# Editing a nanobody against a PadR family regulator

The target is the regulatory protein PadR, a PadR family transcriptional regulator from Actinomycetes.

Target sequence: MIAAEGSGGGDRQAQLLRGVLDMCLLALLDHEPAHGYELVRRLDAAGLAGVGYGTVYPLLTRLRRLGLVTDAVQESPSGPPRKVYALSTEGSRRLAAWKQQWRTFADTVDAAITDAPTTGR

Starting nanobody, numbered sequentially along the chain: DVQLQASGGGSVQAGGSLRLSCVASQNISIFRSLGWYRQVPGSQRERVALIYGKLLFYAGSVEGRFTISRDNAKNSIYLQMNNLKPEDSAVYYCRAYSTTPYWGQGTQVTVSS

All structures and binding outcomes here are computed predictions, not measurements.

## Ser33Ile

The nanobody's Ser33, in CDR1, hydrogen-bonds to the target's Glu32. What happens with isoleucine there?

Predicted affinity decreases sharply, and the candidate has no reliable docked position. Isoleucine lacks a hydroxyl, so the likely cost is a lost hydrogen bond and a greasy group beside a charged carboxylate.

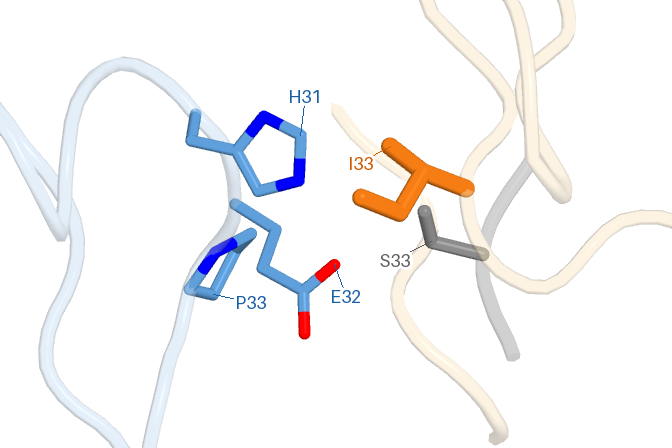
Ser33Ile near His31, Glu32 and Pro33, with the old side chain in gray, the new one in orange and target residues in blue. The close-ups each come from a single predicted structure, whose polar contacts are dashed; the text goes by what most predictions agree on, which may be fewer bonds.

## Arg32Ser and Thr99Gly

The nanobody's Arg32, in CDR1, forms a salt bridge with the target's Glu38, while Thr99 in CDR3 makes no lasting contact. How does shortening both play out?

The pair is predicted to boost binding and becomes the running best. Ser32 hydrogen-bonds to the target's Glu32, and Gly99 still has no regular partner. The nanobody's Gln44 gains a hydrogen bond to the target's Ser92, while its Arg95 loses a salt bridge to Glu32 and its Tyr97 a hydrogen bond to His31. A small hydroxyl may suit this spot, but neither edit can be credited alone.

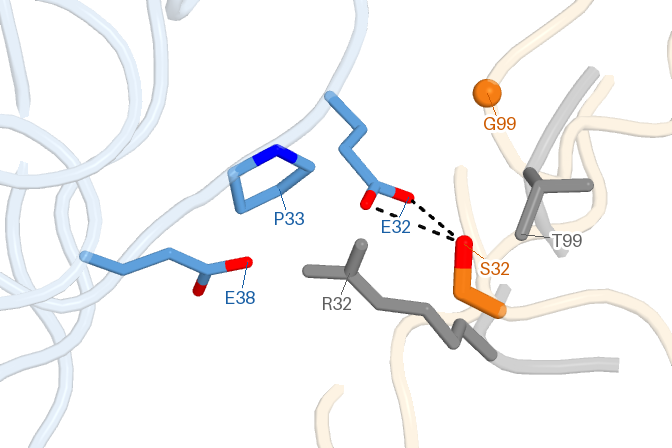
Arg32Ser and Thr99Gly, with the target's Glu32, Pro33 and Glu38.

## Arg95Asn

In the running best, Arg95 of CDR3 hydrogen-bonds to the backbone of the target's His31. Can asparagine take over?

This edit is expected to hurt. Asn95 makes no consistent contact, and the nanobody's Ser33 loses its bond to the target's Glu32. Asparagine can donate hydrogen bonds, but it is probably too short to reach.

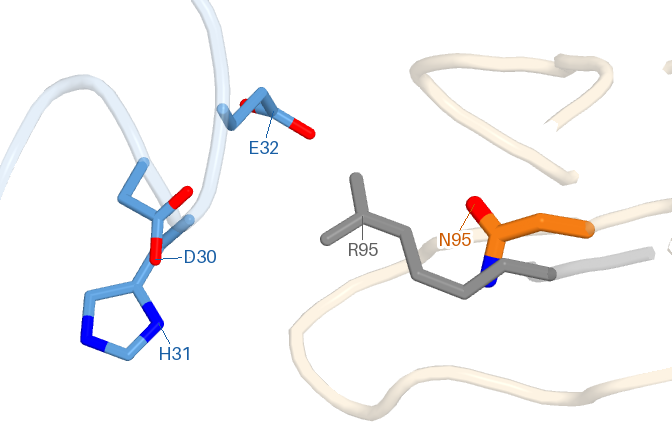
Arg95Asn beside the target's Asp30, His31 and Glu32.

## Tyr52Gln

Tyr52, in the nanobody's CDR2, rests against the target's Glu32, Pro33 and Val84. What does glutamine do in its place?

It is predicted to destabilize the complex severely, leaving no convincing binding mode. A flexible amide probably cannot replace the broad ring face that covers the proline and valine.

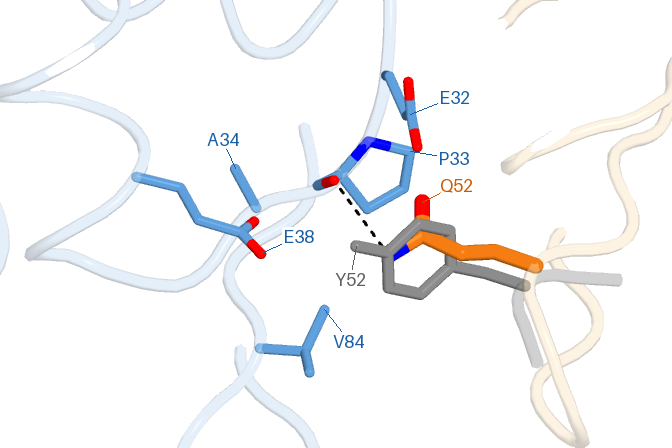
Tyr52Gln amid the target's Glu32, Pro33, Ala34, Glu38 and Val84.

## Tyr97Ile

The nanobody's Tyr97, in CDR3, lies against the target's His31 and Glu32. How does a branched hydrocarbon compare?

Predicted affinity decreases. Ile97 touches the same residues and the nanobody's Ser33 now presses against Glu32, but the bond from its Gln44 to the target's Ser92 disappears. The contacts do not fully explain the drop, though a flat ring may fit against histidine better.

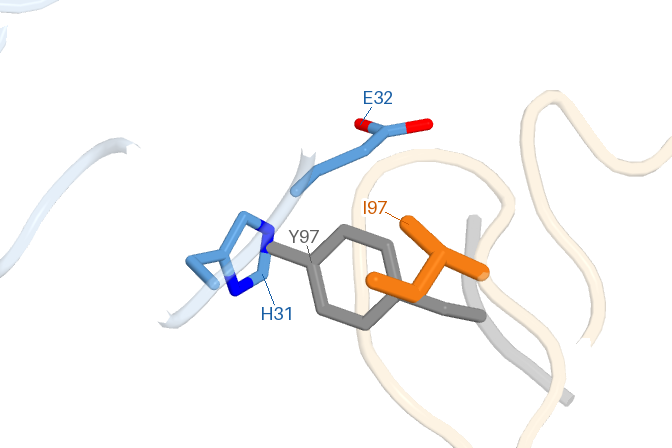
Tyr97Ile next to the target's His31 and Glu32.

## Leu56Ile and Tyr97Arg

Leu56 in the nanobody's CDR2 has no stable contact, whereas Tyr97 leans on the target's His31 and Glu32. What follows when they become isoleucine and arginine?

The pair is expected to hurt badly, and the candidate cannot be placed on the target with confidence. Although arginine could in principle pair with Glu32, losing the ring is a plausible cause. A contribution from Leu56Ile cannot be excluded.

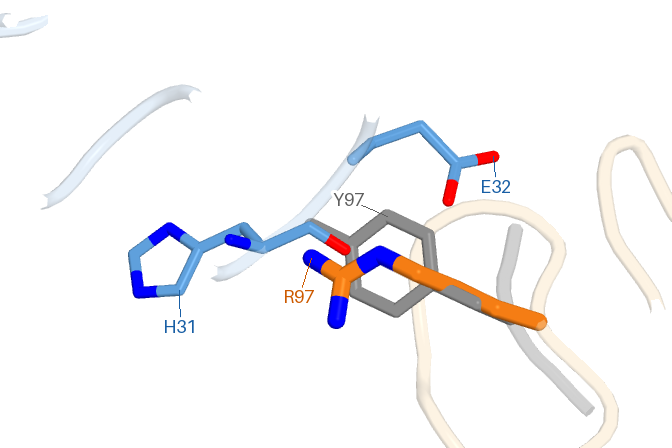
Tyr97Arg with the target's His31 and Glu32.

## Tyr52His

What if the nanobody's Tyr52, which covers the target's Glu32, Pro33 and Val84, becomes a smaller ring?

Histidine is predicted to diminish binding, though less than glutamine. His52 keeps Glu32 and Pro33 but misses Val84, and the nanobody's Leu55 loses touch with the target's Ala72. A ring seems to preserve the docking arrangement, but this one is probably too small and polar for the whole patch.

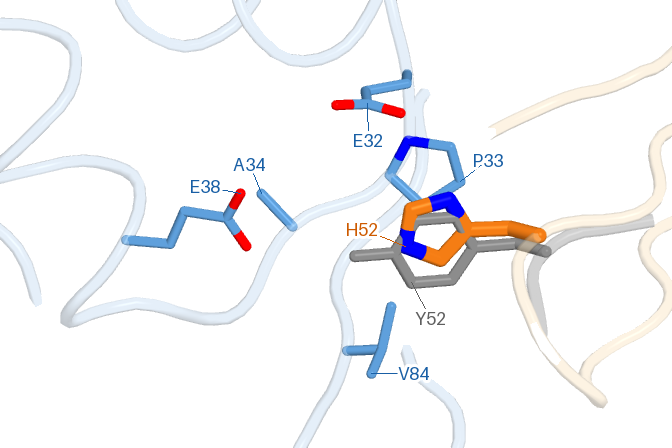
Tyr52His among the target's Glu32, Pro33, Ala34, Glu38 and Val84.

## Tyr52Val

Valine offers a purely nonpolar alternative to the nanobody's Tyr52. How does it fare against the target's Glu32, Pro33 and Val84?

Predicted affinity decreases steeply, and no trustworthy arrangement emerges. Hydrophobicity alone appears insufficient, since valine has neither the reach nor the flat face of tyrosine.

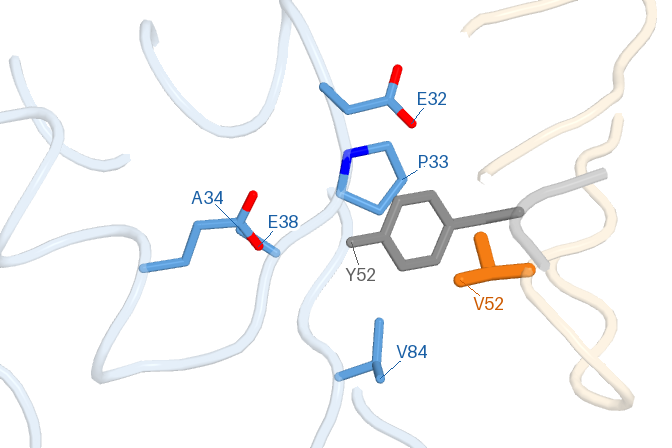
Tyr52Val, shown with the target's Glu32, Pro33, Ala34, Glu38 and Val84.

## Leu55Ile

Leu55, in the nanobody's CDR2, sits against Ala72 and Val84 on the target's strands. Does moving its branch point matter?

Predicted binding is essentially unchanged, so the running best keeps leucine. Ile55 holds those contacts and also touches the target's Gln74. This patch seems to accept either shape of medium-sized hydrocarbon.

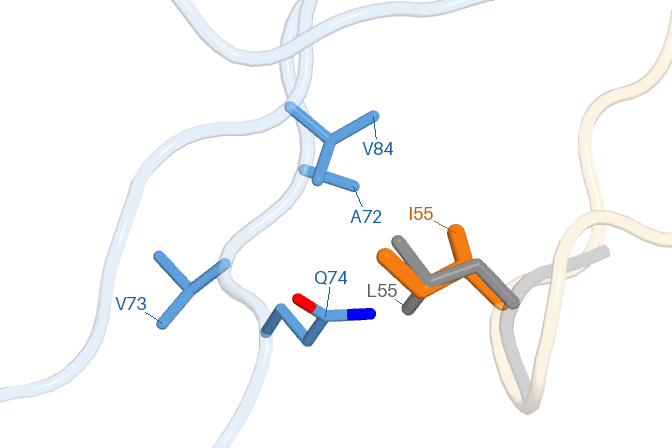
Leu55Ile by the target's Ala72, Val73, Gln74 and Val84.

## Leu50Met and Tyr52Lys

In CDR2, the nanobody's Leu50 touches the target's Pro33, and Tyr52 spans Glu32, Pro33 and Val84. What do methionine and lysine bring?

Together they are predicted to destabilize the complex greatly. Met50 contacts Glu32 and Pro33. Lys52 touches Pro33 and forms salt bridges with Glu32 and Glu38, but it gives up Val84 and approaches the target's positively charged Arg42.

The nanobody's Leu55 and Phe57 both lose the target's Ala72, and the Gln44 bond to the target's Ser92 goes too. Repulsion and poorer packing may outweigh the salt bridges, although this candidate cannot separate the edits.

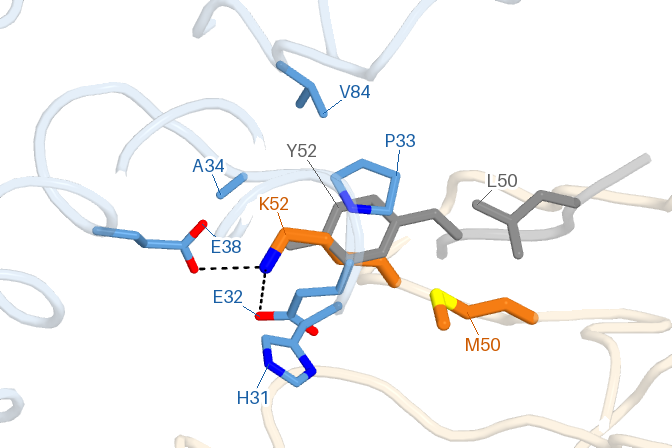
Leu50Met and Tyr52Lys near the target's Glu32, Pro33, Glu38 and Val84.

## Tyr52Lys

What does lysine do alone, with Leu50 retained, when it replaces the nanobody's Tyr52 over the target's Glu32, Pro33 and Val84?

Again, predicted affinity decreases dramatically, so this edit is sufficient for a large loss. Lys52 bridges to Glu32 and Glu38, touches Pro33 and hydrogen-bonds to its backbone. Yet it remains near the target's Arg42 and misses Val84, while the nanobody's Phe57 loses Ala72. Exposed salt bridges compete with water, and here they probably cannot repay the loss of aromatic packing.

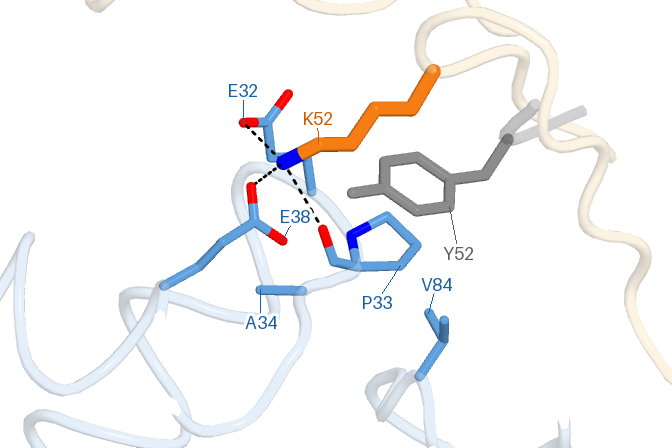
Tyr52Lys with the target's Glu32, Pro33, Ala34, Glu38 and Val84.

## Leu50Val and Ala59Arg

The nanobody's Leu50 rests on the target's Pro33, and its Ala59, also in CDR2, only grazes Thr89. What comes of shrinking the first and enlarging the second?

The combination is predicted to diminish binding substantially. Val50 still touches Pro33, but Arg59 lands near the target's Arg93. The nanobody's Tyr52 gains a hydrogen bond to Glu38, while its Gln44 loses the one to Ser92. Repulsion between the arginines is a reasonable suspect, though the smaller valine may share the blame.

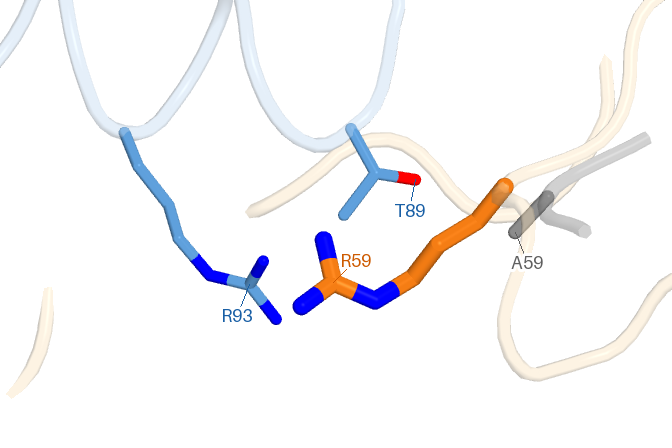
Ala59Arg beside the target's Thr89 and Arg93.

## Ser33Gly and Phe57Gln

The nanobody's Ser33 hydrogen-bonds to the target's Glu32, and Phe57 in CDR2 nestles against Pro33, Ala72 and Ala86. How do glycine and glutamine serve in those roles?

They are expected to hurt a great deal, and the candidate's placement becomes uncertain. Glycine removes a hydroxyl, while glutamine puts a polar group on a nonpolar patch. Either change could account for the result.

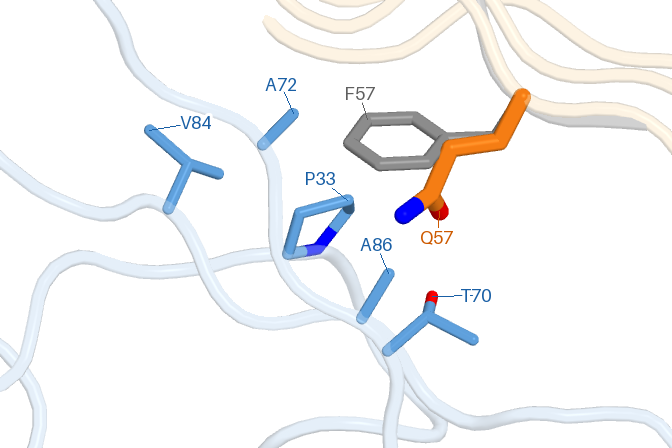
Phe57Gln, overlaid on the earlier design's pose, with the target's Pro33, Thr70, Ala72, Val84 and Ala86.

## Tyr97Glu

What is the effect of an acid in place of the nanobody's Tyr97, which contacts the target's His31 and Glu32?

The edit is predicted to destabilize the complex strongly, with no dependable docking. Glutamate removes the ring and would bring negative charge near Glu32, probably adding repulsion to lost packing.

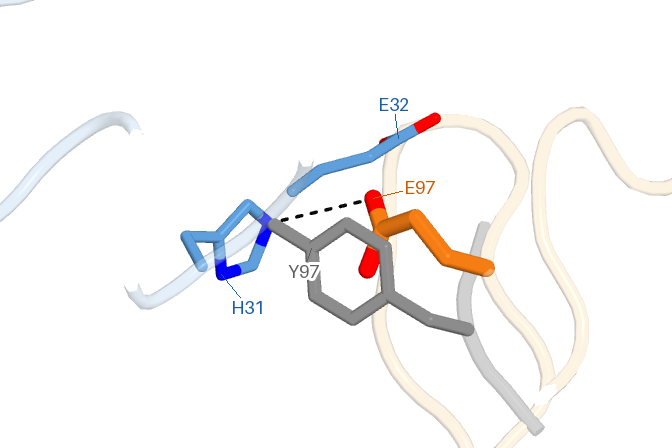
Tyr97Glu alongside the target's His31 and Glu32.

## Arg95Gln and Tyr97Asn

In CDR3, the nanobody's Arg95 bonds to the backbone of the target's His31, and Tyr97 lies on His31 and Glu32. Can a pair of amides do these jobs?

Predicted affinity decreases by a wide margin. Asn97 picks up a hydrogen bond to the His31 backbone, but the ring's packing is gone and Gln95 finds no lasting partner. The nanobody's Phe57 also loses the target's Pro33. Both edits may contribute, consistent with the earlier losses at each position.

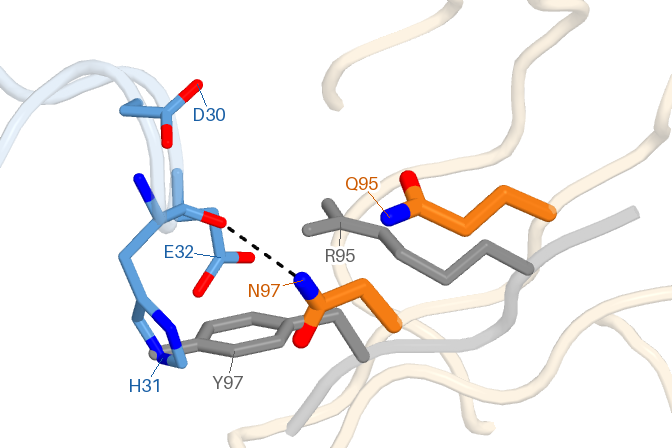
Arg95Gln and Tyr97Asn near the target's Asp30, His31 and Glu32.

## Leu50Trp and Leu55Met

The nanobody's Leu50 meets the target's Pro33, and its Leu55 meets Ala72 and Val84. What happens with tryptophan and methionine?

This pair is predicted to diminish binding drastically, and no credible complex results. Tryptophan may be too bulky for the space beside Pro33, but its effect cannot be told apart from methionine's.

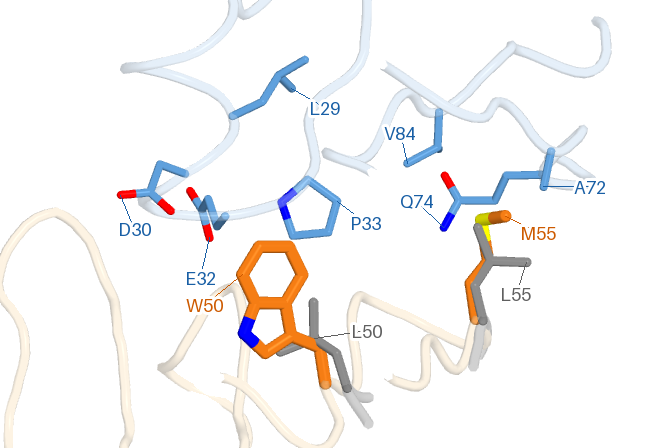
Leu50Trp and Leu55Met with target residues including Glu32, Pro33, Ala72, Gln74 and Val84.

## Ser33Thr

The nanobody's Ser33 donates a hydrogen bond to the target's Glu32. What does threonine's extra methyl group change?

The edit is expected to help, and this candidate becomes the running best. Thr33 keeps the hydrogen bond and also fits against Glu32. Meanwhile, the nanobody's Tyr52 no longer touches that glutamate, and its Gln44 loses the bond to Ser92, which therefore seems dispensable. Since isoleucine is also branched but fares poorly, the likely benefit is added packing with the hydroxyl preserved.

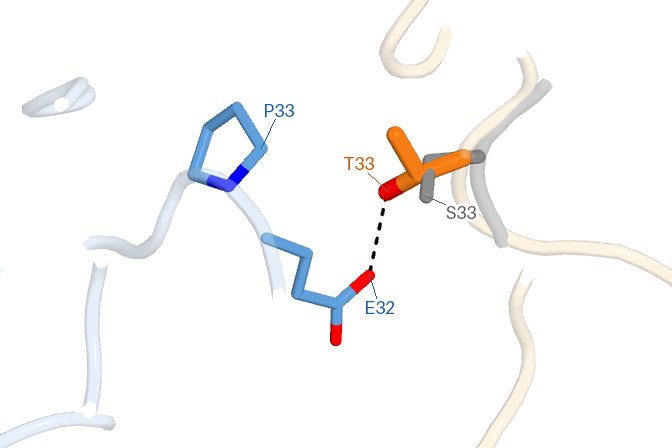
Ser33Thr against the target's Glu32 and Pro33.

## The resulting design

The best design overall carries Arg32Ser, Thr99Gly and Ser33Thr. It is predicted to bind far better than the starting nanobody, with moderate confidence in the modelled interface.

Final sequence: DVQLQASGGGSVQAGGSLRLSCVASQNISIFSTLGWYRQVPGSQRERVALIYGKLLFYAGSVEGRFTISRDNAKNSIYLQMNNLKPEDSAVYYCRAYSGTPYWGQGTQVTVSS

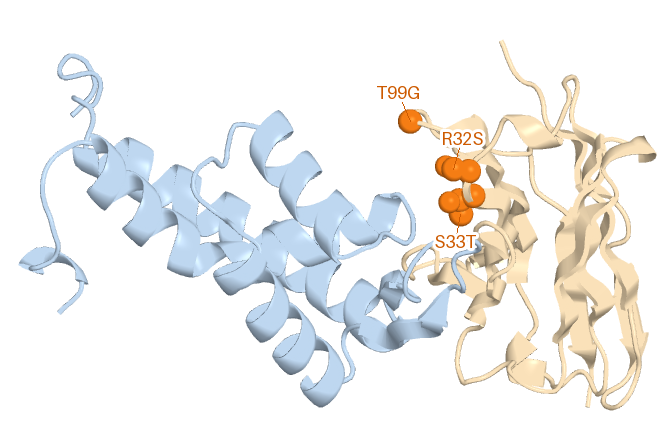
The final complex, with the target in pale blue, the nanobody in pale orange and side chains that differ from the start as orange spheres.

## What this target wants from a binder

Around the target's Glu32, the predictions favor small hydroxyl side chains in CDR1. Threonine does best at nanobody position 33. Serine at position 32 also bonds to this glutamate, though its benefit appears only together with Gly99.

Over the target's Pro33, Ala72, Val84 and Ala86, they favor a largely nonpolar CDR2 surface: leucine at 50, tyrosine at 52, leucine or isoleucine at 55 and phenylalanine at 57. The case for the large ring at 52 is strongest, since positions 50 and 57 change only in paired edits.

At the target's His31, they favor the long reach of the nanobody's Arg95 and the flat ring of its Tyr97. Framework Arg47 adds a hydrogen bond to the backbone of the target's Leu87, although no edit tests its importance.

The predictions argue against removing the hydroxyl at nanobody position 33, shortening Arg95, or replacing the tyrosines at 52 and 97, even for new salt bridges. They also suggest avoiding negative charge at 97 and, more tentatively, great bulk at 50 and positive charge near the target's Arg42 or Arg93.